Nanobody design against a DeoR-like helix-turn-helix protein

The target is a DeoR-like protein from Bacteroidota with a helix-turn-helix domain, and the sequence used may cover only part of it. The site is a mostly helical surface near its N-terminus. All structures and binding effects described here are computed predictions, not experimental findings.

Target sequence: MLKGERQALILSKLQEDKKVLSSDLSMQLNVSEDTIRRDLKELASEGKLLKVHGGAIITSQNLYAYKENEIYDHDKKL

Starting nanobody, 114 residues: QVQLQESGGGLVQAGGSLRLSCAASGSSVKFLDIGWYRQAPGKQREFVAISFKRGGFAAGSVKGRFTISRDNAKNTVYLQMNSLEPEDTAVYYCNVVFDGQAYWGQGTQVTVSA

Predicted complex (target, then binder):
């Protein structure tokens, strides 16, 4: 799996789940947790997610869009 | 505990199609992100696709040929494989991360002849 593909997958999963854990990503993608931590660090430096302890959350722009969809289309609410 | 079982593998000619199934028990697939992996003899297990709770993501090597779907009533995720090539020959596995643990199926063999 190419680094760019792995990072695109991480962003797709984050968009769906709003939050990801490094340990879960490592197990799901079958790669080392250090590899995931580097990916999250790079993506954070590019402003594409917010790093938190043990993982990442979506950016404030994505939170804002999610909240708007939640108000309008409650059938997509988790 | 989650259990996964793959099925639907077999022998097919190049250009052909197969549909793989990943049947889950112990949790409903509507709460799960189920990944698909494959391993050819002598190679590392490689990512193929992931079925998110909504939508999915596919590796560039299979994008446009492989698609994913779900049947919540059968508690099953599907991998539809079209335009198969000999290099798609592998054992195919599904996995899930649930409650901080990884679960893998036993695998199903896909063989694509030239």
């Amino acid at each position: 799996m190419l680094k760019g593909e792995r990072q695109a997958l991480i962003l797709s999963k984050l968009q769906e789940d709003k939050k990801v854990l490094s340990s879960d990503l490592s197990m799901q993608l079958n790669v080392s947790e250090d590899t995931i931590r580097r990916d999250l660090k790079e993506l954070a430096s590019e402003g594409k997610l917010l790093k938190v302890h043990g993982g990442a959350i979506i950016t404030s722009q994505n939170l804002y869009a999610y909240k708007e969809n939640e108000i309008y289309d409650h059938d997509k609410k988790l | 505990q989650v259990q996964l079982q793959e099925s639907g593998g077999g022998l097919v000619q190049a250009g052909g199609s197969l549909r793989l199934s990943c049947a889950a028990s112990g949790s409903s697939v509507k709460f799960l992100d189920i990944g698909w992996y494959r391993q050819a003899p002598g190679k590392q297990r490689e990512f193929v696709a992931i079925s998110f709770k909504r939508g999915g993501f596919a590796a560039g090597s299979v994008k446009g040929r492989f698609t994913i779907s779900r049947d919540n009533a059968k508690n099953t995720v599907y991998l539809q494989m079209n335009s198969l090539e000999p290099e798609d020959t592998a054992v195919y596995y599904c996995n899930v991360v649930f409650d901080g643990q990884a679960y893998w199926g036993q695998g199903t063999q896909v063989t694509v002849s030239a």

Numbering runs sequentially along each chain and follows no antibody scheme. In the starting model, the nanobody's CDR2 lies against target Glu5 through Asp17, while CDR3 and nearby framework residues meet target Asp24 through Asn30. Every substitution is in the nanobody, and each candidate is compared with the parent sequence, the best design up to that point.

1. With F52I/R54T/V97L, predicted affinity falls sharply. In the parent, Phe52 of CDR2 rests on target Ser12 and Lys13, Arg54 grazes target Glu16, and Val97 of CDR3 sits against target Asp24, Met27 and Gln28. The candidate has no reliable docked structure, so the loss cannot be traced to any one substitution.

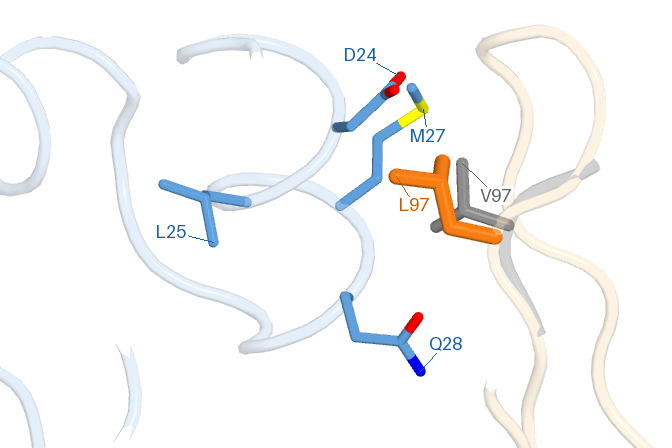
V97L beside target Asp24, Leu25, Met27 and Gln28, with the candidate laid onto the parent's pose, the old side chain gray, the new one orange and target residues blue. Throughout, dashed lines are the polar contacts of just the one model drawn; the discussion ignores those that don't recur across predictions.

2. F52W/F57N is predicted to be very harmful. Trp52 reaches further than phenylalanine, adding target Leu9 and Gln28 and hydrogen bonding to Ser12. Asn57, also in CDR2, keeps target Leu9 but gives up Glu5 and Ala8. Across the interface, binder Asn95 loses its bond to the target Gln28 backbone and Trp104 leaves Asn30. The bulky indole may disturb the overall fit, though its effect is not separated from that of Asn57.

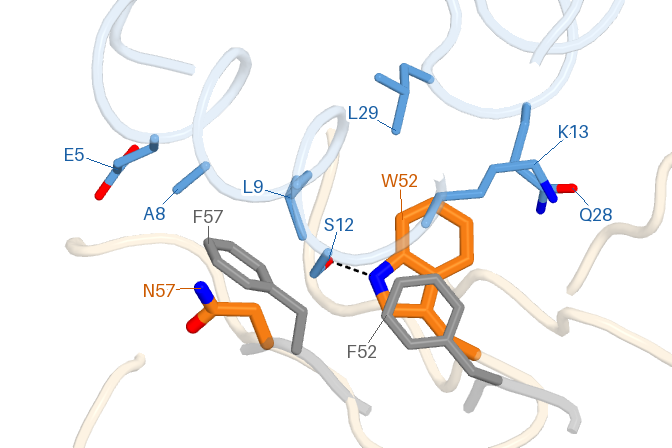
F52W/F57N with target Glu5, Ala8, Leu9, Ser12, Lys13, Gln28 and Leu29.

3. G55S improves predicted binding. Gly55 in CDR2 has no lasting contact with the target, whereas serine hydrogen bonds to target Glu16, and the backbone of binder Arg54 now bonds to that residue too. A small hydroxyl donor suits a carboxylate and probably helps anchor the loop. G55S joins the parent sequence.

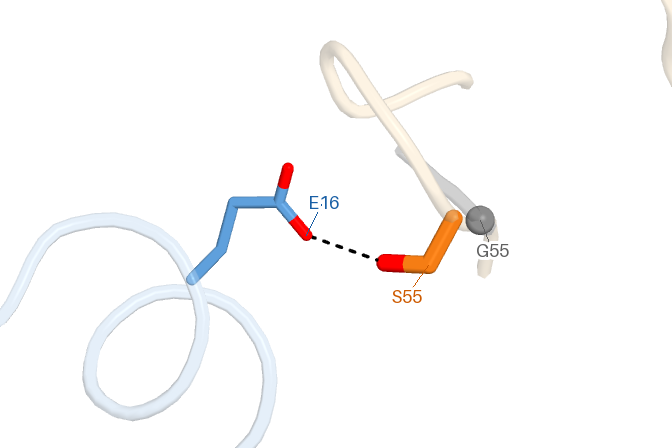
G55S and target Glu16.

4. Predicted affinity decreases with I50V. Ile50 in CDR2 spans target Leu9 and Gln28, linking the two halves of the site. Valine, one carbon shorter, reaches only Leu9, which suggests that the full length of isoleucine is needed. Ile50 stays.

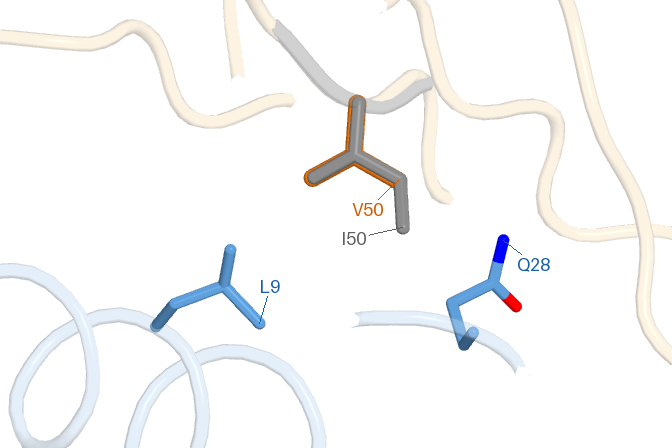
I50V with target Leu9 and Gln28.

5. R54K/V97I greatly reduces predicted binding. Lys54 preserves the backbone bond to target Glu16, but Ile97 loses the Asp24 contact that valine makes. Binder Tyr37 also leaves target Leu29, Ala102 leaves Met27, and Asn95 loses its bond to the Gln28 backbone. These losses cluster on the CDR3 side, pointing to crowding by the larger isoleucine, although neither substitution is tested alone.

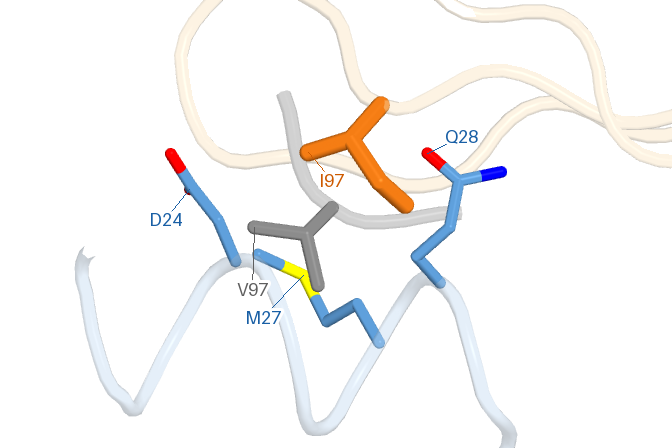
V97I with target Asp24, Met27 and Gln28.

6. For I50L/F52Y, predicted affinity drops steeply, and the model finds no dependable placement. The parent's Ile50 bridges target Leu9 and Gln28, and its Phe52 now covers Leu9, Ser12, Lys13 and Glu16. Moving a branch point and adding a hydroxyl are modest changes, so this shared surface may leave little room for altered shapes.

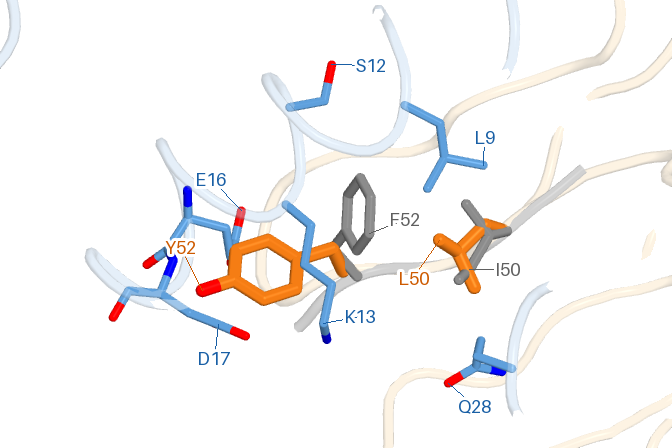
I50L/F52Y laid onto the parent's pose, with target Leu9, Ser12, Lys13, Glu16, Asp17 and Gln28.

7. G35N/V96A/Q101W is predicted to do considerable harm. Asn35 in CDR1 turns a glancing contact with target Gln28 into packing and a bond to its backbone. In CDR3, Ala96 loses valine's faint touch on Gln28, and Trp101 only brushes Met27, as glutamine does. The nanobody shifts, Asn95 loses its hydrogen bonds to target Gln28, and Trp104 leaves Asn30. The new asparagine may displace an established partner of Gln28.

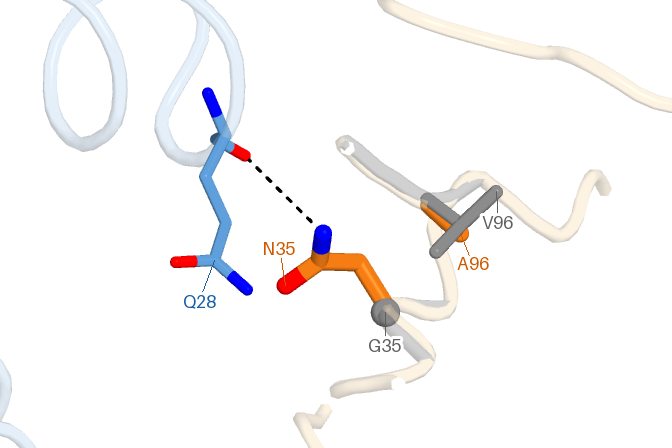
G35N/V96A near target Gln28, with the parent laid onto the new pose.

8. Predicted binding is much reduced by D33W/I50N/G100F. The complex is too uncertain to read new contacts from. The substitutions remove the salt bridge from Asp33 in CDR1 to target Lys13, put a polar amide where Ile50 meets Leu9, and add a ring where Gly100 in CDR3 skims Asp24 and Met27. Any of these could contribute.

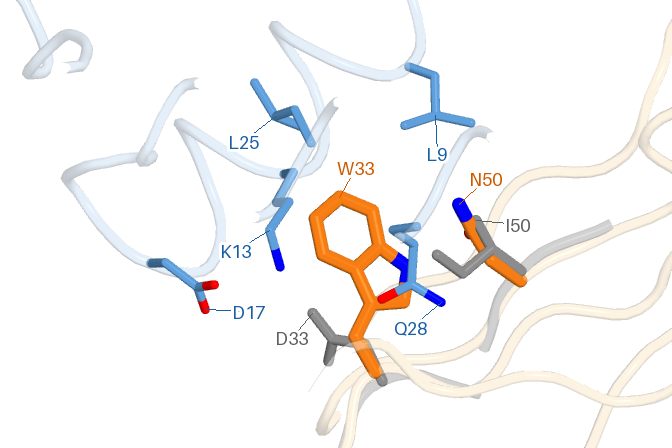
D33W/I50N laid onto the parent's pose, with target Leu9, Lys13, Asp17, Leu25 and Gln28.

9. F57L/A102V leaves predicted binding essentially unchanged. Leu57 holds target Leu9 but not Glu5 or Ala8, and Val102 in CDR3 rests on Met27 as alanine does. The backbones of binder Lys53 and Ser55 gain bonds to target Glu16, while Lys53 nears the like-charged Lys13. The ring at position 57 appears dispensable, but with no clear gain the parent is retained.

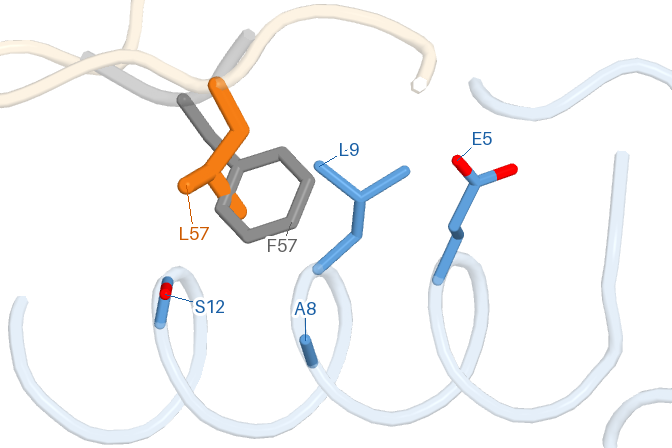
F57L with target Glu5, Ala8, Leu9 and Ser12.

10. I34N/I50L/F57V causes a large fall in predicted affinity, with no trustworthy binding mode. Ile34 in CDR1 hardly contacts target Gln28, so asparagine there might act through the nanobody's own packing. The other substitutions reshape side chains that meet target Leu9. I50L is shared with candidate 6, making it a suspect, though it never appears alone.

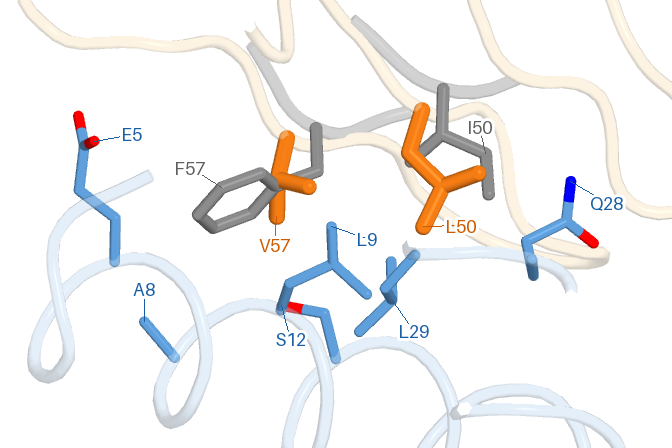
I50L/F57V laid onto the parent's pose, with target Glu5, Ala8, Leu9, Ser12, Gln28 and Leu29.

11. Predicted affinity rises with F52L/A102P. Leu52 covers the same target residues as phenylalanine, namely Leu9, Ser12, Lys13 and Glu16, and Pro102 keeps Met27. Binder Tyr37 gains target Asn30, and Lys53 gains a backbone bond to Glu16 despite approaching Lys13. Leucine may fit the helix more easily and proline may stiffen CDR3, but the credit cannot be divided. Both enter the parent sequence.

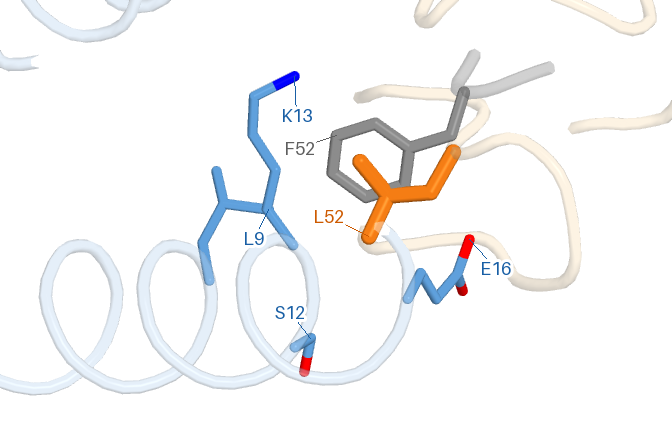
F52L with target Leu9, Ser12, Lys13 and Glu16.

12. F57D/G100H is predicted to be strongly harmful. His100 packs against target Asp24 and hydrogen bonds to it, where glycine makes only slight contact. Asp57, however, abandons target Ala8 and Leu9, and binder Gly60 loses its backbone bond to Glu5. A carboxylate plausibly suits neither that nonpolar patch nor the nearby glutamate, and a new salt bridge from binder Lys53 to Glu16 does not compensate.

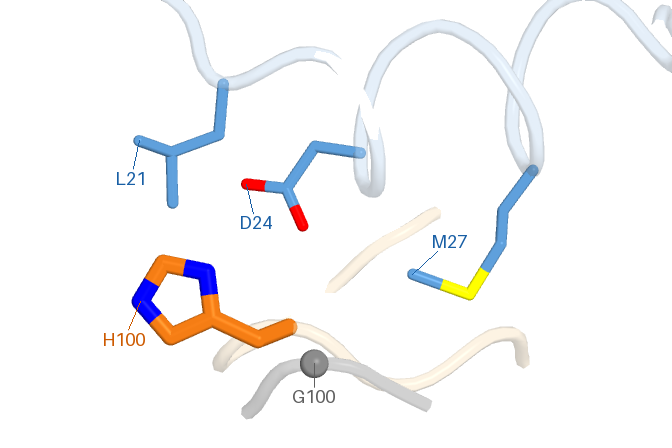
G100H with target Leu21, Asp24 and Met27.

13. With L52I/P102A, predicted affinity decreases markedly. No credible complex emerges to show what becomes of the contacts of Leu52 along the target helix or of Pro102 with Met27. Alanine at 102 is tolerated in earlier parents, so suspicion falls on Ile52, which also appears in candidate 1.

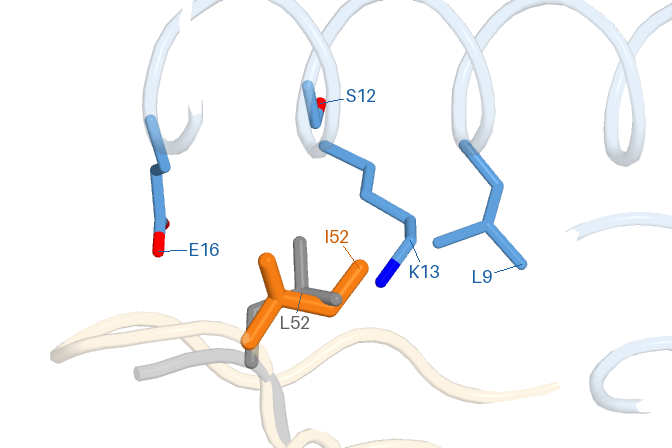
L52I laid onto the parent's pose, with target Leu9, Ser12, Lys13 and Glu16.

14. V29I/A58I/G100H is predicted to be helpful. Position 29 in CDR1 and position 58 in CDR2 make no steady target contact before or after. His100 again packs on target Asp24 and hydrogen bonds to it, a natural pairing of imidazole and carboxylate, while binder Arg54 loses a bond to the Glu16 backbone. Histidine is the likeliest source of the gain, although the isoleucines could act indirectly, and this result further implicates Asp57 in candidate 12. All three substitutions are carried forward.

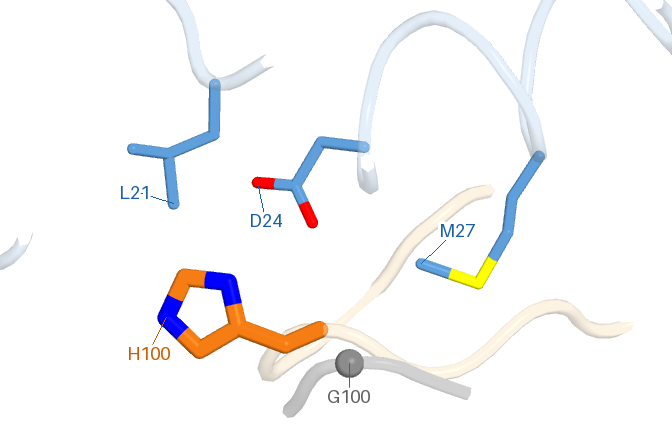
G100H beside target Leu21, Asp24 and Met27.

15. L52I alone lowers predicted affinity by a wide margin. Leucine in this parent lies on target Ser12, Lys13 and Glu16, whereas isoleucine meets Leu9 and Lys13. The backbones of binder Lys53 and Arg54 both lose their bonds to Glu16. Since the side chains are isomers, shape is the likely cause: branching next to the backbone may keep CDR2 from settling against the helix. Leu52 stays.

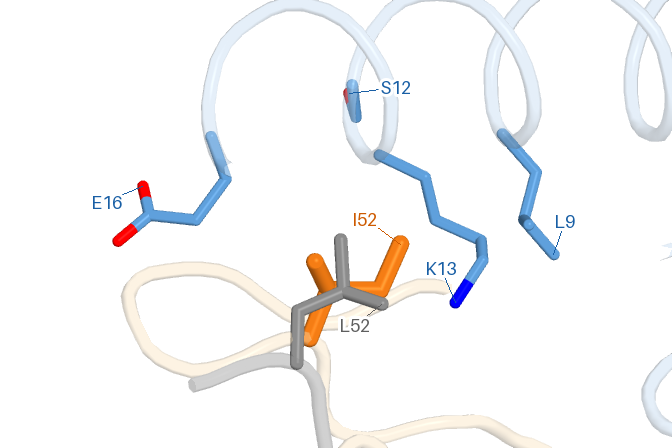
L52I with target Leu9, Ser12, Lys13 and Glu16.

16. F57K is predicted to be harmless, with binding about level. Lys57 gives up target Ala8 but keeps Leu9 and hydrogen bonds to Ser12, and binder Arg54 regains its bond to the Glu16 backbone. Lysine's long carbon chain probably stands in for the ring while its amine finds a polar partner. The parent keeps Phe57.

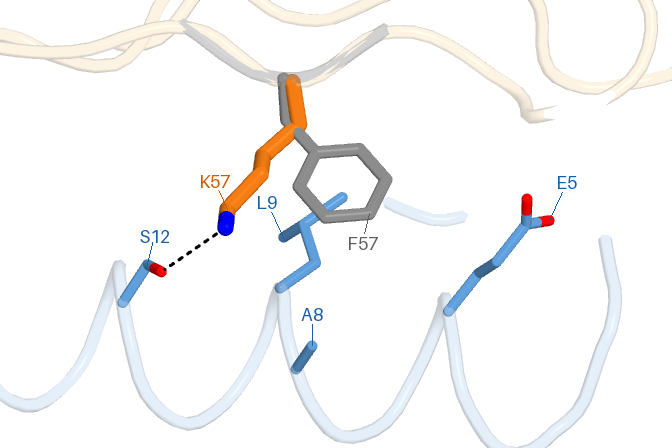
F57K with target Glu5, Ala8, Leu9 and Ser12.

The best design overall is candidate 14, which carries V29I/F52L/G55S/A58I/G100H/A102P relative to the start. Its predicted binding is greatly improved over the starting nanobody, and its interface is modelled with confidence.

Final sequence: QVQLQESGGGLVQAGGSLRLSCAASGSSIKFLDIGWYRQAPGKQREFVAISLKRSGFIAGSVKGRFTISRDNAKNTVYLQMNSLEPEDTAVYYCNVVFDHQPYWGQGTQVTVSA

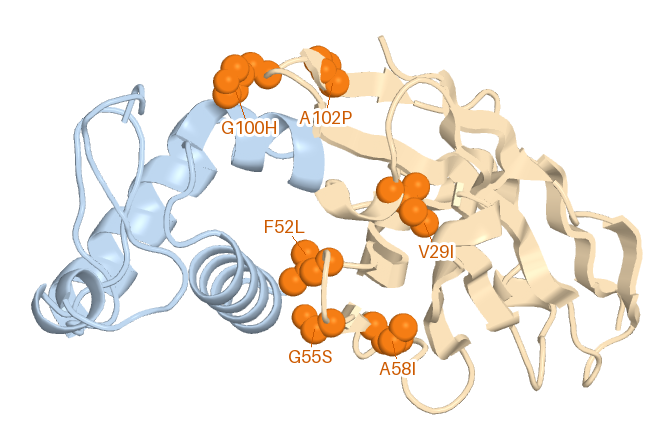
The whole final complex, with the target pale blue, the nanobody pale orange and side chains that differ from the start as orange spheres.

The predictions favor a binder with closely fitted nonpolar side chains in the middle and hydrogen bond donors facing the target's acidic residues. In CDR2, that means isoleucine at 50 to span target Leu9 and Gln28, leucine at 52 along the helix, and serine at 55 to join the loop backbone in holding Glu16. Position 57 is more permissive, with phenylalanine, leucine and lysine all reaching Leu9. In CDR3, the preferred set is valine at 97, histidine at 100 facing target Asp24, and proline at 102 on Met27, though none is tested in isolation.

The final model also retains salt bridges from binder Asp33 to target Lys13 and from Lys53 to Asp17, the bonds from Asn95 and Tyr37 to Gln28, and framework packing by Phe47 and Trp104. The clearest things to avoid are isoleucine at 52 and shortening Ile50. Combined substitutions also argue, less firmly, against larger aromatics at 52, leucine at 50, aspartate at 57, and added bulk at 35 or 97 that could unseat Asn95 from target Gln28.